The starting design is a nanobody modelled against a DUF503 domain-containing protein from Hahella. Its CDR1 loop rests on a target helix, while CDR3 runs along a neighbouring strand. All structures and binding outcomes here come from computational prediction, and none has been measured experimentally.

Target sequence: MHGFVVRIEFQLQGCASLKEKRQRTSGVREKLGRQPHLAIIESGQADALQTGEWTIILLAPNRATADKHLSQLEQTLAQNLDARITVFEQEPL

Starting nanobody: QVQLVESGGGLVQAGGSLRLSCAASGSNLSVYGVGWYRQAPGKQRELVAAISSSGSTDYADSVKGRFTISRGNAKNTVYLQMNSLSVEDTAVYYCAALLGGSISDLPSGSNVTYWGQGTQVTVSS

Backbone model:
């Protein structure tokens, strides 16, 4: 078994309300959370308007699949999250 | 861990050329916006060139027409071709990668996802 703990911090330029923050972020978090190899939570900064923090557990049966899942995570964030990713920390399980 | 490693720096005569490379390990650099920065002794670090994940580029006025940023996606690498170098181009050059956002966000430099360690470029007269 292989996996990562991934901690993500991001900045939401111009975000003026928690409603706007949900509109910009929750769809991506929900899309990621539907993946069977991935668990995601909002792990901090819930009340901050212009920042957020997610923690992800990512699992795979082998190293090559774990690396592929990590690449797919990066691509999903780059394509779908309307924010600057300021921290992307990954640690092996 | 993701690492950015710069290479290709060195000593070059004025009027000469160098090509810098920024190679990534542990991450797919093609989904990142990438910037090249430089810092001369006693000066603030400045963005000199940026390339988006879609290939759009931007340059500082001081290097337009002389420097070209490009991607080698097959090698997970971003390049800075530096032509017509002058002593004023002497600096440590750093690459930086930003996940999310726009390359227009790079001039601040404070919110990039990863920084490289830097490579020295020295231009002699």
């Amino acid at each position: 078994m292989h996996g990562f703990v991934v901690r993500i911090e991001f900045q939401l330029q111009g975000c003026a309300s928690l409603k706007e923050k949900r509109q910009r972020t929750s769809g991506v978090r929900e899309k990621l959370g539907r993946q069977p190899h991935l668990a995601i939570i909002e792990s901090g900064q819930a009340d901050a308007l212009q920042t957020g923090e997610w923690t992800i557990i990512l699992l795979a049966p082998n190293r090559a699949t774990a690396d592929k899942h990590l690449s797919q995570l990066e691509q999903t964030l780059a394509q779908n999250l309307d924010a600057r990713i300021t921290v992307f920390e990954q640690e092996p399980l | 861990q993701v690492q950015l490693v710069e290479s290709g720096g060195g000593l070059v005569q004025a009027g000469g050329s160098l090509r810098l490379s920024c190679a990534a390990s542990g991450s797919n650099l093609s989904v990142y916006g990438v910037g090249w920065y430089r810092q001369a002794p006693g000066k603030q670090r400045e963005l000199v060139a940026a390339i988006s994940s879609s290939g759009s580029t931007d340059y500082a006025d001081s290097v337009k027409g002389r420097f070209t940023i490009s991607r080698g996606n097959a090698k997970n690498t971003v390049y800075l071709q530096m032509n017509s170098l002058s002593v004023e181009d002497t600096a440590v050059y750093y690459c930086a990668a930003l996940l999310g956002g726009s390359i227009s966000d790079l001039p601040s430099g404070s919110n990039v996802t990863y920084w490289g360690q830097g490579t020295q470029v020295t231009v002699s007269s």

Residues are numbered sequentially along each chain, without an antibody scheme. In CDR1, S27 and Y32 hydrogen-bond to target E74, and V31 sits against target E74, Q75 and A78. In CDR3, L99 nestles among target L77, A78, I85 and F88. Binder L99, G101, T113 and Y114 hydrogen-bond to the target backbone at A83, I85 and F88, while binder L98 and D105 lean on target R84. Each step modifies the baseline, meaning the best design so far.

## Step 1: N111L

With N111L, computed binding goes down. This CDR3 asparagine hydrogen-bonds to target Q11 and rests on T86. Leucine is similar in size, but its side chain cannot make that bond and may suit these polar neighbours poorly. The variant cannot be placed reliably on the target, so its contacts are unknown.

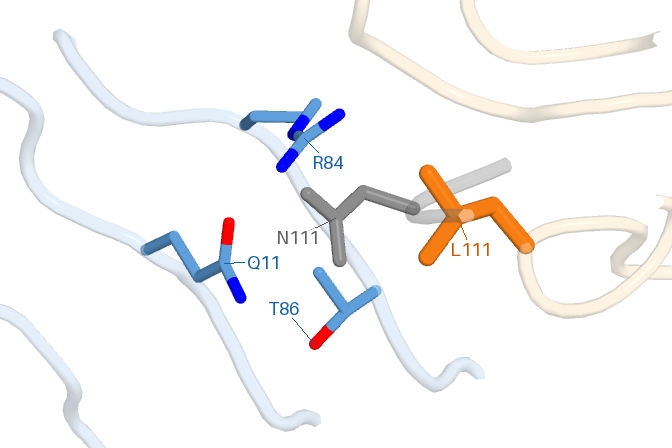
N111L near target Q11, R84 and T86, with the old side chain gray, the new one orange and target residues blue. Each close-up shows one of several predicted models, with close polar atoms joined by dashes; the text counts only contacts that most of the models share.

## Step 2: V31I

Computed binding drops with V31I. Valine fits against E74, Q75 and A78 of the target helix, whereas the isoleucine variant has no dependable docking position. There may be little room for an extra carbon.

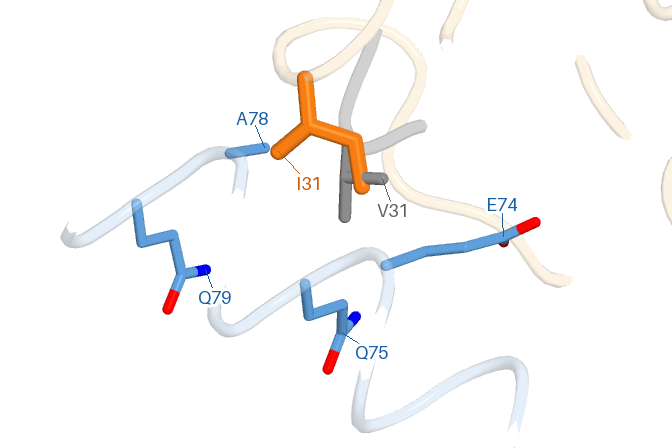
V31I beside target E74, Q75, A78 and Q79.

## Step 3: V112L

V112L lowers computed binding. This CDR3 valine only grazes target T86, yet with leucine the complex becomes uncertain. So faint a contact explains little, though valine's branching near the backbone may help keep the loop extended.

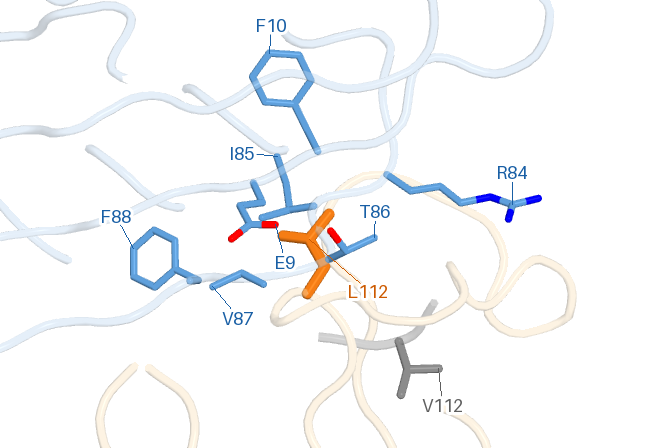
V112L laid onto the baseline's pose, near target E9, F10 and R84 through F88.

## Step 4: D105W

D105W sends computed binding down. The aspartate lies against target R84 and forms a salt bridge with it. Tryptophan can stack on arginine in principle, but no trustworthy arrangement emerges here. Either the lost charge or the added bulk could be responsible.

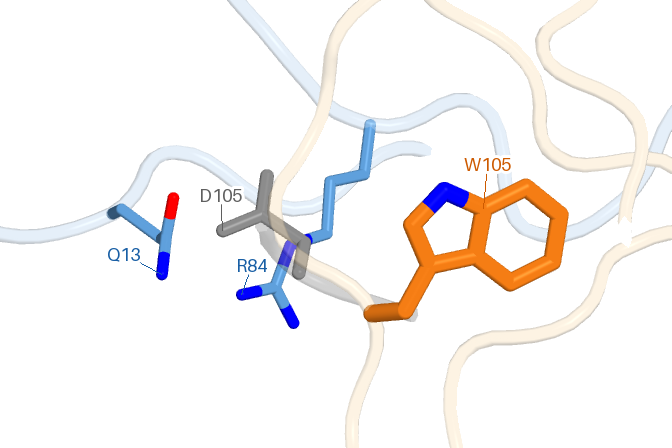
D105W superimposed on the baseline's pose, with target Q13 and R84.

## Step 5: D105S

Computed binding also falls with D105S. Serine cannot supply the salt bridge to target R84, and the binder's placement is again unclear. Since a small and a large neutral replacement both do worse, the negative charge probably matters in this baseline.

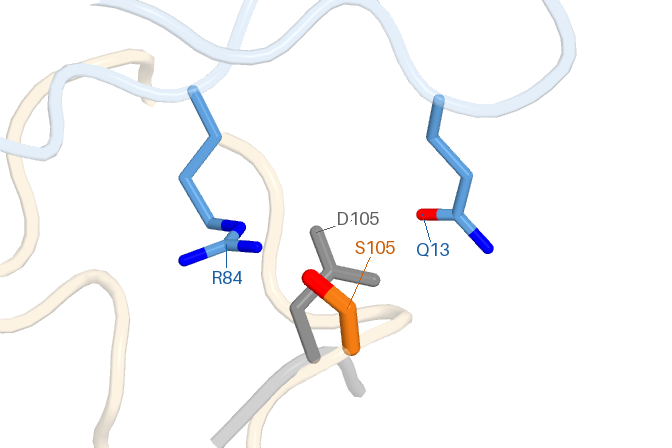
D105S with target Q13 and R84.

## Step 6: G100M

With G100M, computed binding declines. The CDR3 glycine brushes target A83, R84 and I85, between two binder residues that bond to the target backbone. The variant gives no reliable complex to inspect, but a methionine side chain could plausibly crowd this close approach.

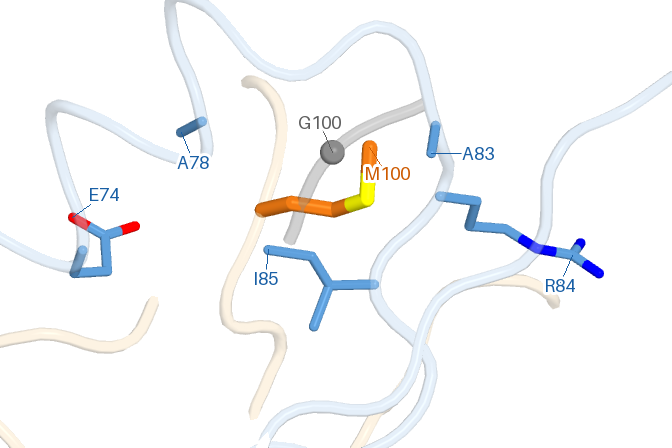
G100M among target E74, A78, A83, R84 and I85.

## Step 7: V31I/P107A

The pair V31I/P107A takes computed binding down. V31 lies on the target helix, P107 in CDR3 has no lasting target contact, and the variant's position is unresolved. V31I is already unfavourable alone, so all we learn of P107A is that it does not rescue it. The starting design remains the baseline.

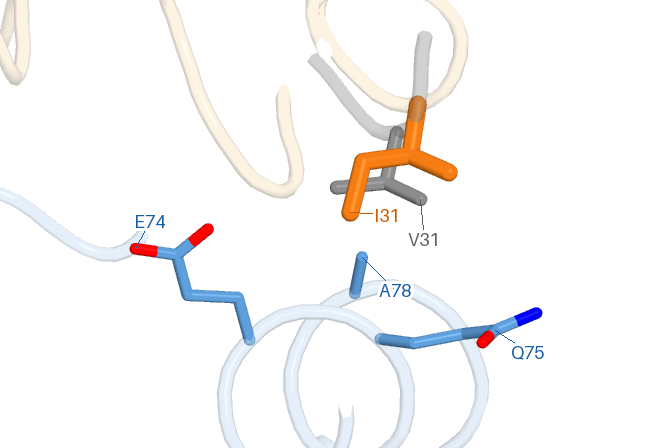
The V31I substitution with target E74, Q75 and A78.

## Step 8: G26N/N111G

The pair G26N/N111G takes computed binding up. Position 26 in CDR1 stays peripheral, skimming target L70 and Q90 as glycine, then R63 and Q90 as asparagine. Position 111 gives up its hydrogen bond to target Q11 and now only brushes that residue and the strand from R84 to T86. Meanwhile, binder N28 gains a hydrogen bond to target S71.

Glycine may let CDR3 settle in a way that neither asparagine nor leucine allows, but this step cannot divide the credit. Both substitutions enter the baseline.

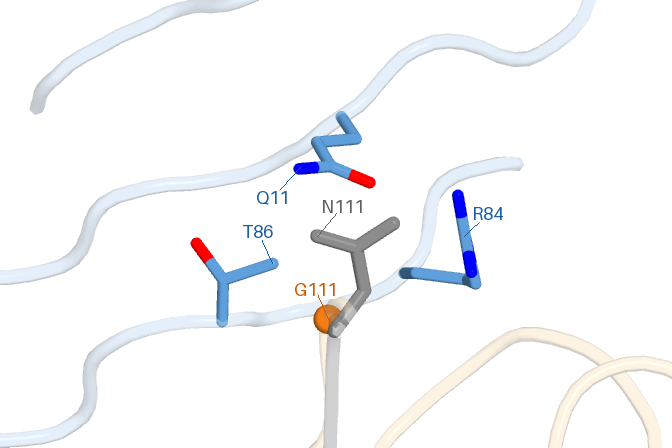
The N111G substitution with target Q11, R84 and T86.

## Step 9: L98F

Computed binding goes down with L98F. Leucine rests against target R84, while phenylalanine finds no consistent partner. CDR1 suffers too: N28 loses its bond to target S71, and V31 its contact with target E74. The rigid ring may shift how the whole binder sits, so being hydrophobic is apparently not enough here.

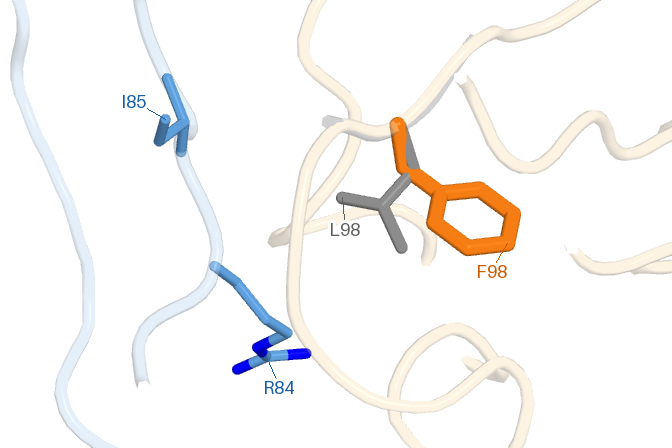
L98F beside target R84 and I85.

## Step 10: G33D

G33D raises computed binding and joins the baseline. Neither residue at this CDR1 position keeps contact with the target. Elsewhere, binder L106 comes to lie against target R84 as D105 stops doing so, and binder N28 loses its bond to target S71. The benefit may come from rearranged loops, although the contacts do not show how aspartate would cause that.

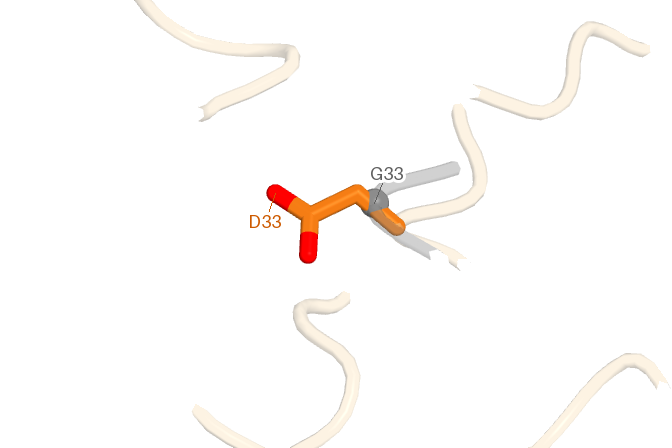
G33D, with no target residue close enough to draw.

## Step 11: S108D

S108D leaves computed binding about level. Neither serine nor aspartate engages the target steadily from this part of CDR3, so the added charge probably has no partner across the interface. The baseline keeps serine.

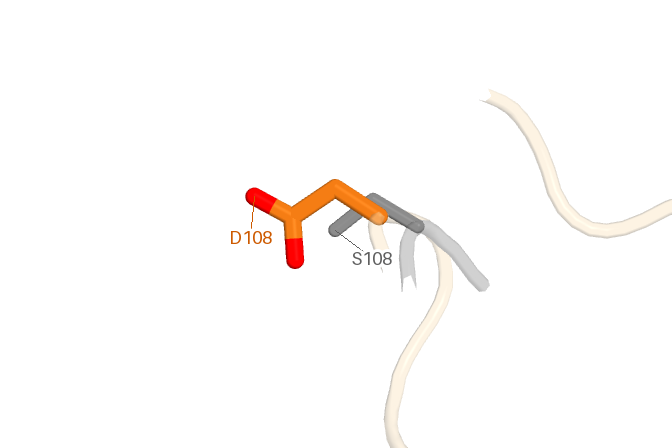
S108D, with no target residue within drawing range.

## Step 12: T113I

Computed binding falls sharply with T113I. Threonine hydrogen-bonds to the backbone of target I85, and with isoleucine the binder cannot be positioned with any assurance. Both side chains branch near the backbone, but isoleucine is larger and lacks the hydroxyl. This suggests that the site needs a compact polar group.

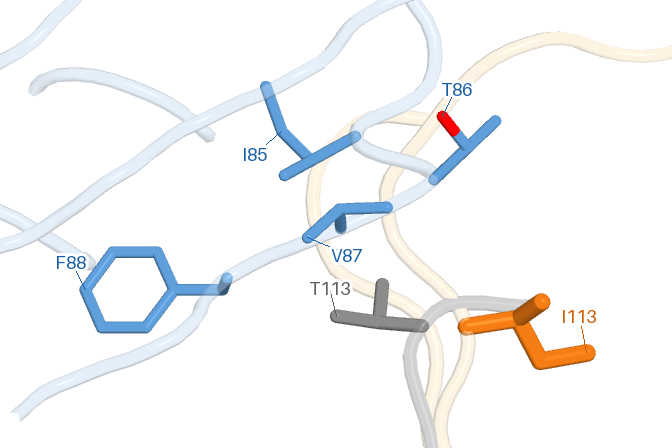
T113I laid onto the baseline's pose, alongside target I85 through F88.

## Step 13: V112T

V112T brings computed binding down steeply. Valine lightly touches target I85 and T86, threonine skims only T86, and binder L106 comes away from target R84. Threonine preserves valine's shape, while leucine in step 3 preserves its hydrophobicity. The position may need both properties to support CDR3.

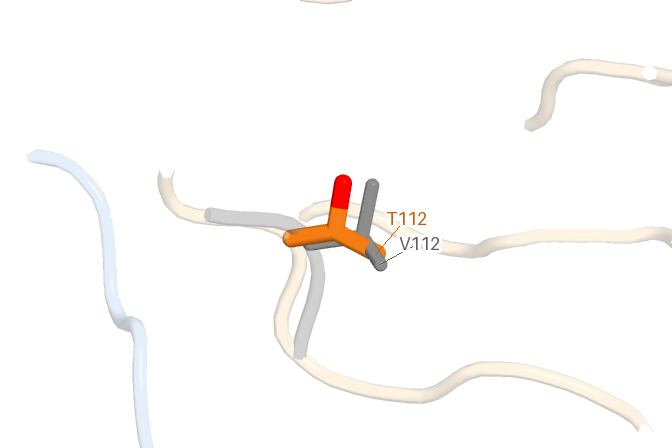
V112T, with no target residue near enough to show.

## Step 14: Y114L

Computed binding holds roughly steady with Y114L. Tyrosine lies against target F88 and hydrogen-bonds to its backbone, whereas leucine hardly reaches it. Binder L99 also loses contact with F88, but N28 gains a backbone hydrogen bond to target E74. That gain may offset the losses. Tyrosine stays in the baseline.

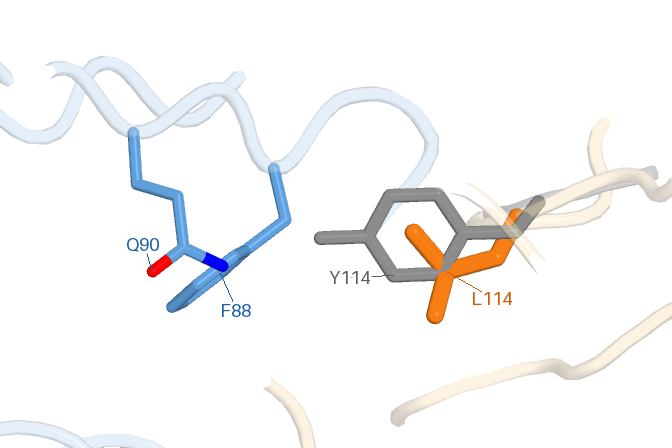
Y114L near target F88 and Q90.

## Step 15: G111N

With G111N, computed binding goes far down. Glycine only skims the target strand, while the restored asparagine presses on target R84. Binder D105 regains its contact and salt bridge with R84, but L98 and L106 both lose their hold on it.

The two leucines, perhaps covering the arginine's hydrocarbon stem, seem to be worth more than the salt bridge. This reversal also isolates one substitution from step 8, showing that glycine is preferred at 111 in the current baseline.

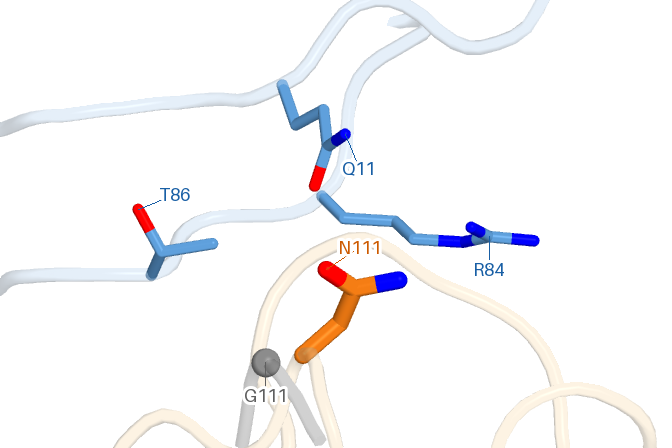
G111N with target Q11, R84 and T86.

## Step 16: N28S

N28S makes little difference to computed binding. In this baseline the asparagine merely grazes target S71, and serine has no persistent contact, so there is apparently little to lose. The baseline retains N28.

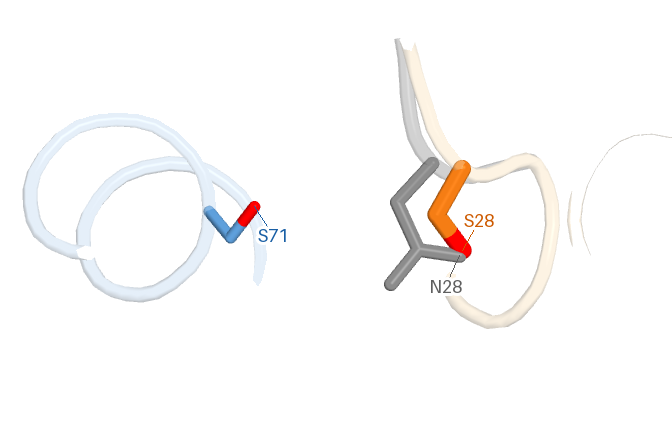
N28S beside target S71.

## Step 17: S27N

Computed binding goes up with S27N, and the substitution is kept. Serine's hydrogen bond to target E74 disappears, and the new asparagine makes no regular target contact. Its neighbour N28, however, now sits against target S71 and hydrogen-bonds to both the S71 backbone and E74. The likely benefit is a CDR1 shape that presents N28 to the helix.

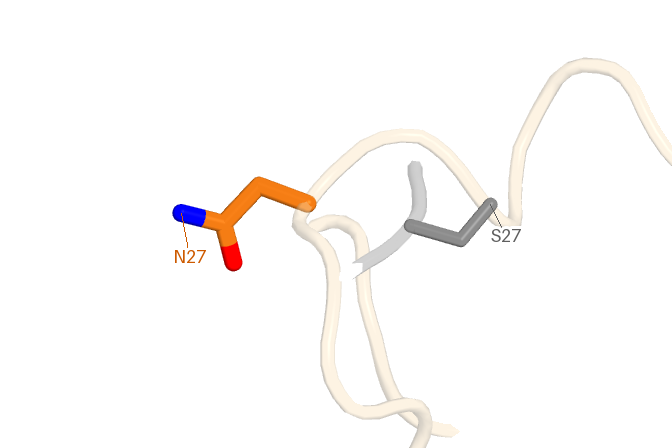
S27N with the old binder laid onto the new pose, and no target residue close enough to draw.

## The resulting design

The best design carries G26N/S27N/G33D/N111G. Its computed binding is far above that of the start, and its interface is predicted with confidence.

Final nanobody: QVQLVESGGGLVQAGGSLRLSCAASNNNLSVYDVGWYRQAPGKQRELVAAISSSGSTDYADSVKGRFTISRGNAKNTVYLQMNSLSVEDTAVYYCAALLGGSISDLPSGSGVTYWGQGTQVTVSS

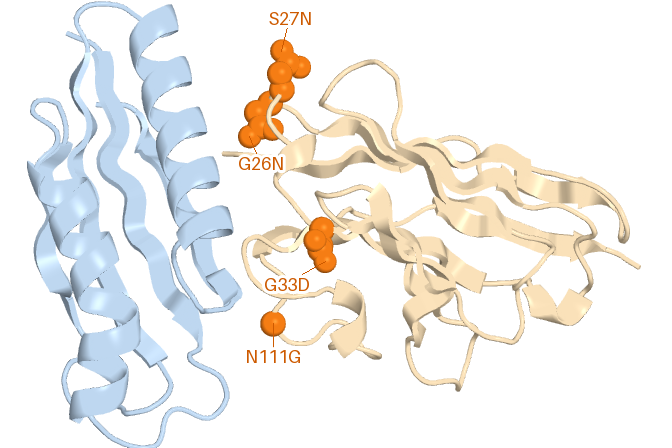
The whole final complex, with the target pale blue, the binder pale orange and side chains that differ from the start as orange spheres.

Along the target strand, the predictions favor backbone hydrogen bonds supported by aliphatic side chains. Binder L99 spans helix and strand, touching target E74, L77, A78, I85 and F88 while pairing its backbone with that of I85. Binder T113 also bonds to the I85 backbone and appears to need its small, polar side chain. Binder Q1 and Y114 bond to the backbones of target Q90 and F88 respectively, although leucine is tolerated at 114. At target R84, the favored partners are the binder's leucines at 98 and 106.

On the helix, the predictions favor hydrogen-bonding side chains, with binder N28 meeting target S71 and E74, and binder Y32 meeting E74. They also favor binder N27, D33, G111 and V112, which touch the target little or not at all and probably shape the loops. The changes to avoid in the binder are added bulk at 31, 98, 100 or 111, a larger or polar residue at 112, and a hydrophobic replacement at 113. Removing the charge at 105 is likewise predicted to hurt while that residue pairs with target R84.